# Nanobody design against a DUF1127 domain-containing protein from unclassified Shimia

Target sequence: MAYAANSAPVAAPKASGFSAFIANLAERLRQYRVYRETYNELSALSDRELNDLGLSRSMIRRLAIEASQDA

Starting nanobody, numbered sequentially like the target rather than by an antibody scheme: QVQLQESGGGTVQPGGSLKLSCSAAPEITSSIKLMGWFRQAPGQEREFVAGIRRYGGITYYADSVKGRFTISRDNAMNAVYLQMNSVKAEDTAVYYCAAVTEWKSIRDPDNVDYWGQGTQVTVSS

Predicted complex (target, then binder):
Amino acid sequence: MAYAANSAPVAAPKASGFSAFIANLAERLRQYRVYRETYNELSALSDRELNDLGLSRSMIRRLAIEASQDA
Amino acid sequence: QVQLQESGGGTVQPGGSLKLSCSAAPEITSSIKLMGWFRQAPGQEREFVAGIRRYGGITYYADSVKGRFTISRDNAMNAVYLQMNSVKAEDTAVYYCAAVTEWKSIRDPDNVDYWGQGTQVTVSS
């Protein structure tokens, strides 16, 4: 099946499927690093230190996920 | 360059309202875990007023301002705001923006890594 482009000549090429795949992988690895760092930092806190932040240990994973997506 | 910049201070009548703003420099924004406000009246130690955690929307207030002040932030933690309602004479102080870059309580000034220059709030009849 032929793939047809509707647009006029493109001044700058868009990322190809392979380039987009590599960029996507790099972003997921960065997010994983942020997740791991945040999880480890929060897990190292005492129960008192977590409570001072308004957290319980059951919330750590969710907060680390939020940090990875927000970073 | 200034890392935290306060604005919005001034004179307000008792029972009135005032909104303070604090902007964080782009180079520190990604490291901030908590932001908030302290205040210092003449002859007093700097005391915690309000704080907000970067993630999850959790806020913290000193008992003396609870129900009267509201802390908020923009989505990127570039700025934090303190809405001061029903102000009293004892709210007169220099208000300092504070930022904490570690997962530590913002209530303790020793945990604060960046301070603003301060903005004067005066409650007078």

All structures and binding effects described here are computed, and none has been measured.

## Round 1

Q: What does G56N, in the binder's CDR2, do to the starting design?

A: It ranks far worse. The backbone of binder Gly56 hydrogen-bonds to target Glu66, but with asparagine the complex cannot be modelled reliably. Glycine needs little room and allows unusual backbone angles, so the loop may struggle to take a side chain in this setting. The starting design remains the incumbent, the best so far.

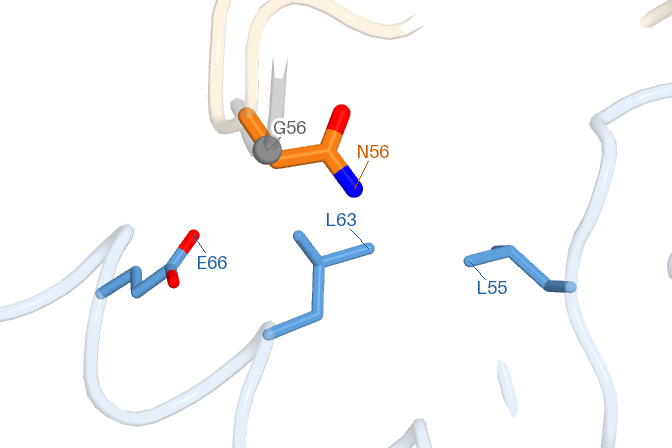
G56N overlaid on the earlier pose, with the old residue gray, the new side chain orange and target Leu55, Leu63 and Glu66 blue. Only one of the repeated predictions is pictured each time, with dashes for its possible hydrogen bonds; a bond that most other predictions lack is treated as absent in the text.

## Round 2

Q: How does the binder fare with Y55R and Y60R together in CDR2?

A: The pair ranks worse and is dropped. In the incumbent, binder Tyr55 lies against target Leu63, Ala67 and Asp70, while binder Tyr60 rests on target Leu53 and hydrogen-bonds to its backbone. The variant has no dependable pose. Flexible, charged arginines probably cover these largely nonpolar surfaces poorly, though neither change can be blamed alone.

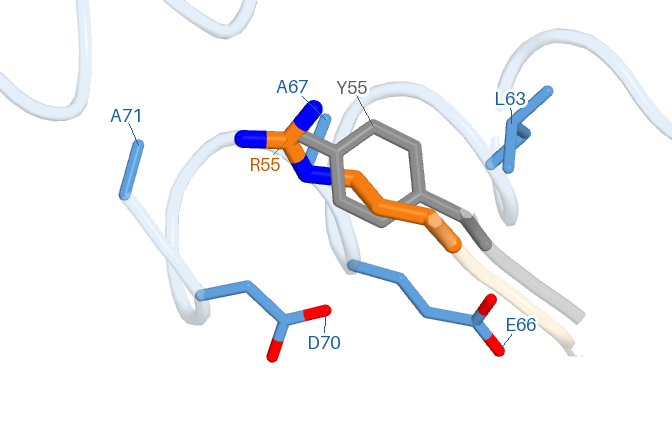
Y55R beside target Leu63, Glu66, Ala67, Asp70 and Ala71.

## Round 3

Q: What follows from M35V in CDR1?

A: The ranking is about the same, and the incumbent stays. Neither methionine nor valine at binder position 35 keeps in steady touch with the target, which may be why a shorter hydrophobic side chain makes so little difference.

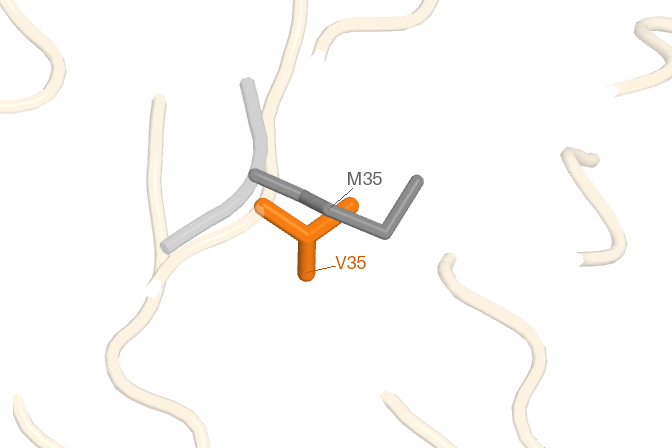
M35V, with no target residue near enough to draw.

## Round 4

Q: What happens when S105H puts a histidine in CDR3?

A: This design ranks worse and is set aside. Binder Ser105 only grazes target Asp52 and Leu53, and with histidine the binder's placement becomes uncertain. The ring may be too bulky for this edge of the site, but such faint contacts do not establish a cause.

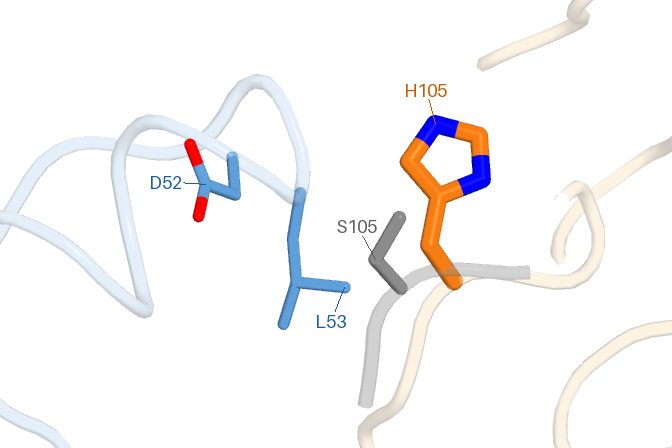
S105H near target Asp52 and Leu53.

## Round 5

Q: How does Y60L in CDR2 compare with the incumbent?

A: The two rank about level, so tyrosine stays. Binder Leu60 merely brushes target Asp52, Leu53 and Gly54, giving up the tyrosine's packing and hydrogen bond at target Leu53. Binder Trp103 also loses its hydrogen bond to target Glu41.

Gains elsewhere may offset these losses. Binder Arg53 hydrogen-bonds to the backbone of target Gly54, binder Tyr55 hydrogen-bonds to target Asp70, and binder Ser105 settles against target Asp52.

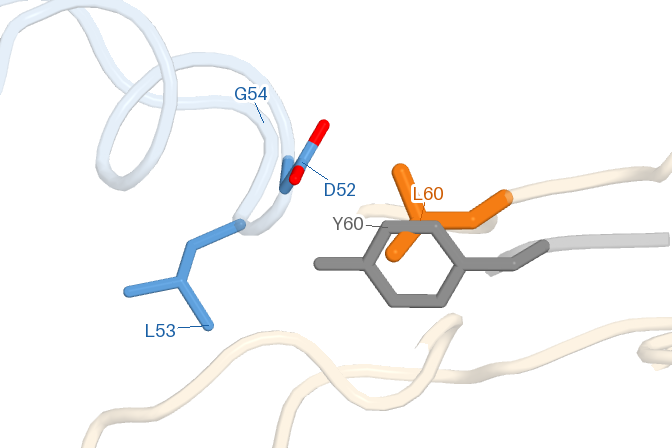
Y60L alongside target Asp52, Leu53 and Gly54.

## Round 6

Q: What is the effect of Y55K in CDR2?

A: The variant ranks far worse and is discarded. Binder Tyr55 covers target Leu63, Ala67 and Asp70, whereas lysine yields no trustworthy pose. A positive charge could in principle pair with the aspartate, but a thin, mobile chain seems a poor substitute for a broad ring on this helix.

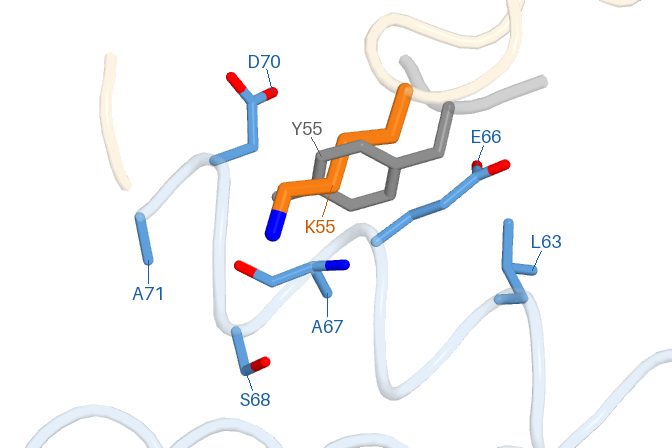
Y55K overlaid on the earlier pose, with target Leu63, Glu66, Ala67, Ser68, Asp70 and Ala71.

## Round 7

Q: And what of Y55I, a hydrophobic residue at the same position?

A: Isoleucine ranks worse than tyrosine, so the incumbent holds. The binder again lacks a reliable placement. Hydrophobicity alone appears insufficient: a short, branched side chain probably cannot span target Leu63, Ala67 and Asp70 as the flat ring does.

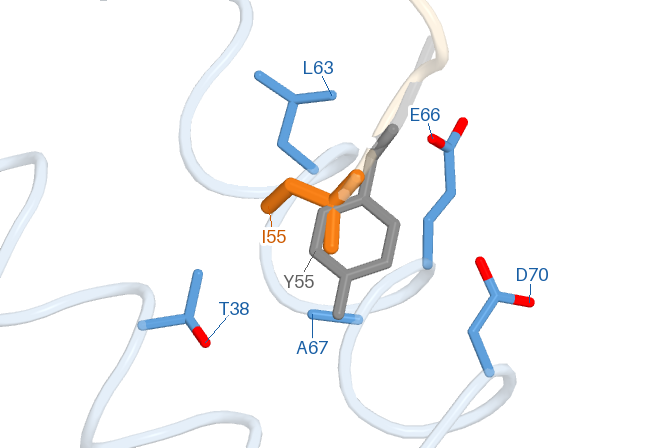
Y55I with target Thr38, Leu63, Glu66, Ala67 and Asp70.

## Round 8

Q: Where does R53Q, in CDR2, leave the design?

A: It ranks far better and becomes the incumbent. Binder Arg53 hydrogen-bonds to the backbone of target Leu53 and leans on target Leu55. Glutamine keeps the hydrogen bond and gives up the packing, so added contacts do not explain the gain. A shorter, neutral donor may simply sit more comfortably than a charged one beside this leucine-rich surface.

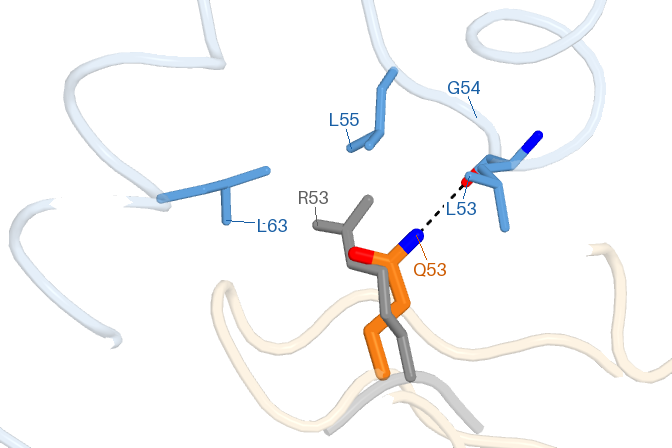
R53Q near target Leu53, Gly54, Leu55 and Leu63.

## Round 9

Q: With binder Gln53 in place, what does G56N do?

A: This time it ranks better, and it is carried forward. The glycine's backbone hydrogen bond to target Glu66 gives way to asparagine packing on target Leu63. Relative to the incumbent, binder Tyr55 and Trp103 also gain packing on that leucine, as they had in the starting design.

Only R53Q separates this variant from that of round 1, so the effect of asparagine depends on its neighbour. Perhaps glutamine leaves room that arginine does not.

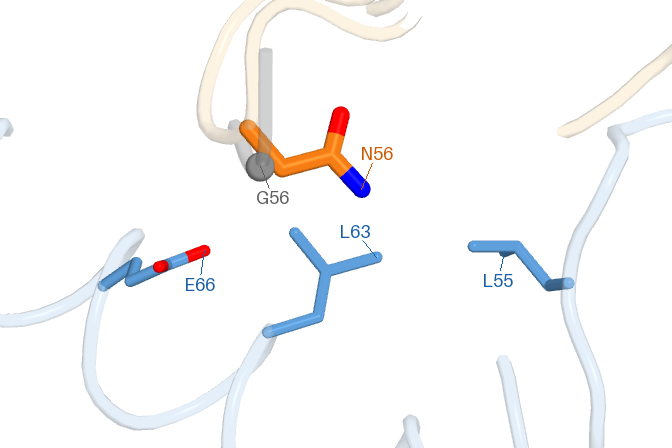
G56N beside target Leu55, Leu63 and Glu66.

## Round 10

Q: What comes of N56Y at that same CDR2 position?

A: The design ranks far worse, and asparagine stays. Where binder Asn56 rests on target Leu63, tyrosine reaches target Leu55, Met59, Arg62 and Leu63 and hydrogen-bonds to the Met59 backbone. Binder Arg54 also gains a salt bridge to target Asp70, and binder Tyr55 meets target Glu66.

However, binder Trp103 loses its hydrogen bond to target Glu41. That loss also occurs in round 5 without a net penalty, so it is an incomplete explanation. The large ring may shift the binder into a less favorable fit despite the extra contacts.

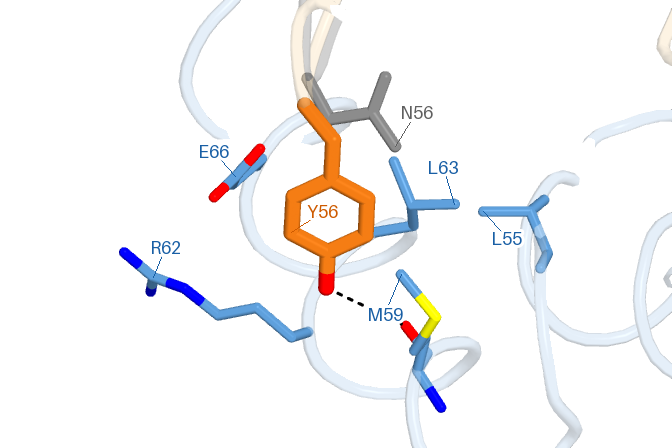
N56Y among target Leu55, Met59, Arg62, Leu63 and Glu66.

## Round 11

Q: How do I58A in CDR2 and K104F in CDR3 fare together?

A: They rank far worse, and neither is kept. Binder Ile58 lightly touches target Leu53, Gly54, Leu55 and Met59, and binder Lys104 skims target Leu53. The variant's pose is uncertain. Alanine might leave a gap, or phenylalanine might crowd its loop, but this round cannot separate the two.

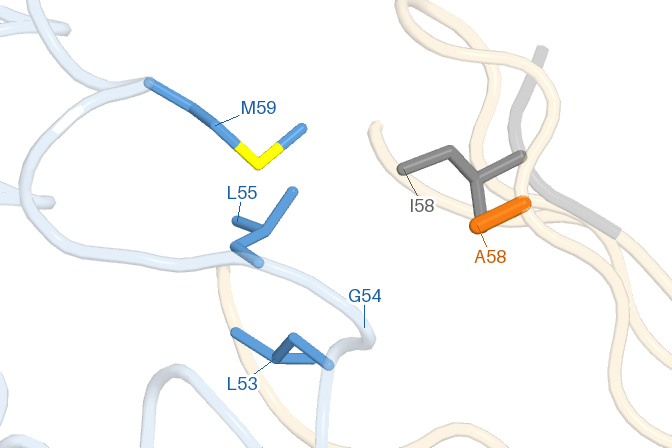
I58A near target Leu53, Gly54, Leu55 and Met59.

## Round 12

Q: What does K104P in CDR3 do?

A: Proline ranks far worse and is rejected. Binder Lys104 hardly meets target Leu53, yet replacing it leaves no dependable pose. Proline restricts the backbone and removes its amide hydrogen, which could distort the loop that positions neighbouring binder Trp103.

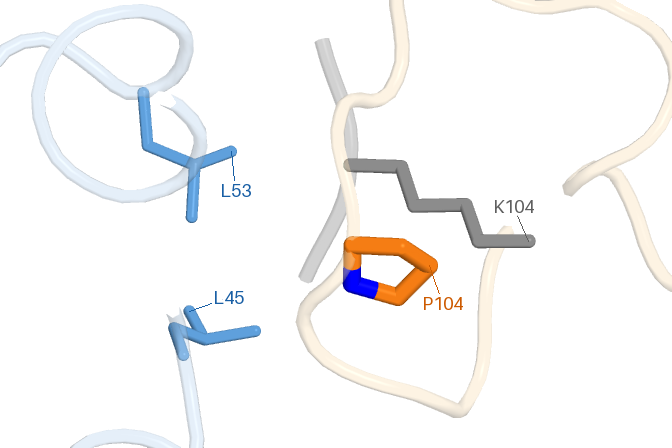
K104P with target Leu45 and Leu53.

## Round 13

Q: What results from pairing L34R in CDR1 with N56I in CDR2?

A: The combination ranks far worse, leaving the incumbent in place. Binder Leu34 sits against target Leu53 and binder Asn56 against target Leu63, but the variant cannot be placed with confidence. Arginine brings charge to a nonpolar contact, and isoleucine's branching may strain CDR2. Either or both could be responsible.

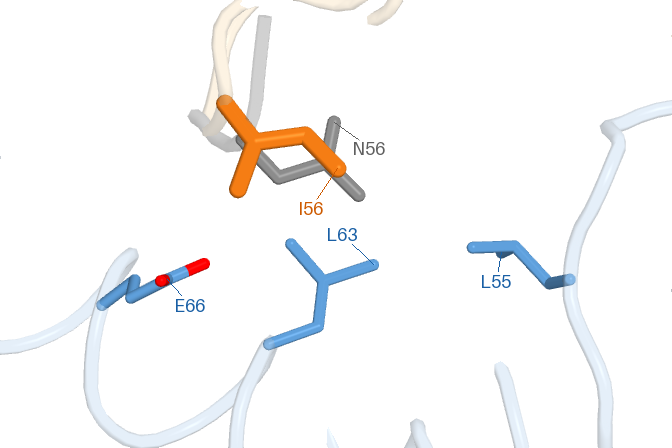
N56I overlaid on the earlier pose, with target Leu55, Leu63 and Glu66.

## Round 14

Q: How does the binder respond to Y55R with N56Y in CDR2?

A: It ranks far worse, and both changes are dropped. The incumbent's binder Tyr55 spans target Leu63, Ala67 and Asp70, with binder Asn56 also on that leucine. No convincing pose emerges for the variant. N56Y already ranks far worse alone, so arginine's share is unknown.

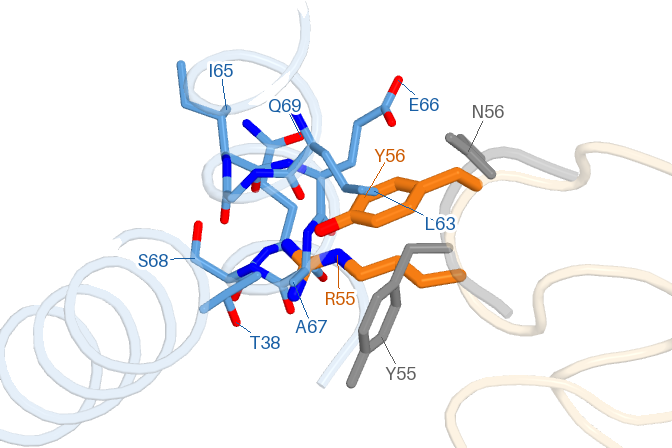
Y55R and N56Y overlaid on the earlier pose, with target Thr38 and the stretch from Leu63 to Gln69.

## Round 15

Q: What does Y55K do now that the binder carries Gln53 and Asn56?

A: As in round 6, it ranks far worse and is not kept. Removing the ring that covers target Leu63, Ala67 and Asp70 again leaves the pose unresolved. The preference for tyrosine over lysine holds in both versions of the loop, plausibly because the same helix surface needs covering.

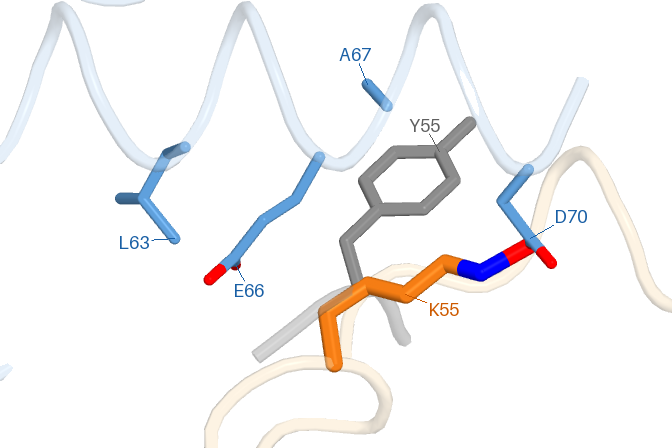
Y55K beside target Leu63, Glu66, Ala67 and Asp70.

## Round 16

Q: What happens with L34F in CDR1 and I58L in CDR2?

A: The pair ranks better and forms the new incumbent. Binder Phe34 packs on target Leu53, as the leucine did. Binder Leu58 rests against target Gly54, replacing isoleucine's faint touches on target Leu53, Gly54, Leu55 and Met59. Binder Tyr55 gains contact with target Glu66, while binder Gln53 loses its hydrogen bond to the target Leu53 backbone.

Both changes keep nonpolar chemistry and alter shape, which suggests a closer fit. Neither is tested alone, so the credit belongs to the pair.

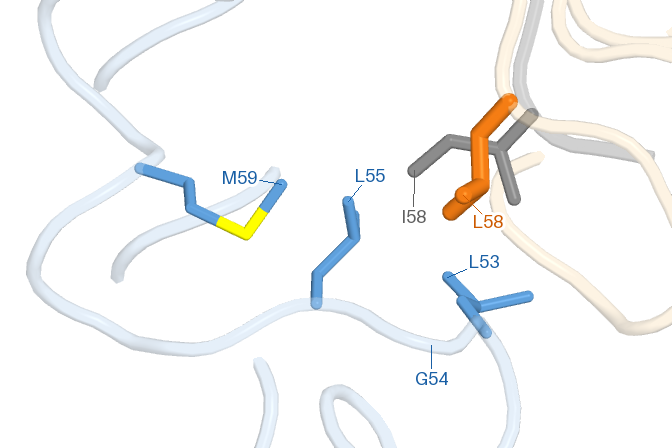
I58L next to target Leu53, Gly54, Leu55 and Met59.

## Round 17

Q: What is the effect of R54V in CDR2?

A: It ranks about the same, and the incumbent is retained. Binder Arg54 forms a salt bridge with target Asp70, which valine scarcely reaches. In the variant, binder Arg73 pairs with that aspartate instead, probably making up for the loss.

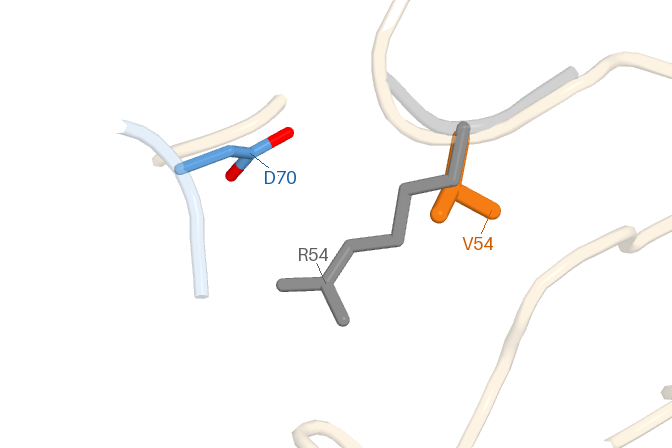
R54V with target Asp70.

## The final design

The best design overall comes from round 16. It carries L34F, R53Q, G56N and I58L, ranks far better than the start, and has a confidently predicted interface.

Final sequence: QVQLQESGGGTVQPGGSLKLSCSAAPEITSSIKFMGWFRQAPGQEREFVAGIQRYNGLTYYADSVKGRFTISRDNAMNAVYLQMNSVKAEDTAVYYCAAVTEWKSIRDPDNVDYWGQGTQVTVSS

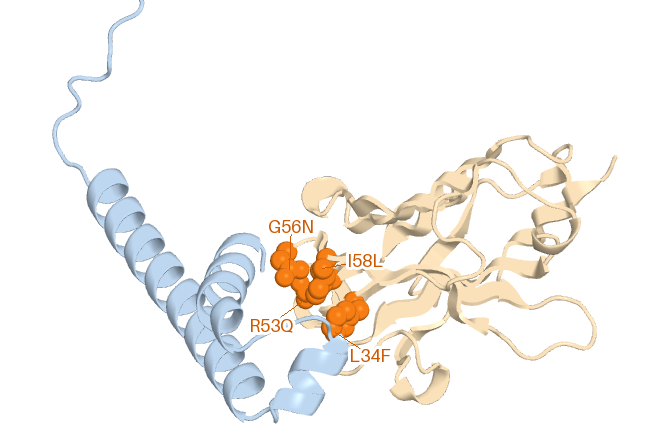
The final complex, with the target pale blue, the binder pale orange and the side chains that differ from the start as orange spheres.

## What this target wants from a binder

The predictions favor aromatic cover for the target's leucines. Binder Trp103 packs on target Glu41, Leu42, Leu53 and Leu63 and hydrogen-bonds to Glu41, though it is never itself varied. Binder Tyr55 covers target Leu63, Glu66, Ala67 and Asp70, and every variant replacing it ranks worse. Binder Phe34 and Tyr60 both rest on target Leu53, with the tyrosine also bonding to its backbone, although leucine at binder position 60 does about as well.

In CDR2, the predictions prefer neutral glutamine to arginine at binder position 53 and, with that in place, a compact asparagine at 56 against target Leu63. Binder Leu58, against target Gly54, is favored together with Phe34. Target Asp70 takes polar partners: a hydrogen bond from binder framework Asn75 and a salt bridge from binder Arg54, for which Arg73 can apparently stand in.

The changes to avoid are lysine or isoleucine at binder position 55, tyrosine at 56, proline at 104 and histidine at 105. Arginine at binder positions 34, 55 or 60 is also suspect, though it is tried only in combinations. Throughout, the predictions appear to reward side chains that fit their surroundings more than they reward extra contacts.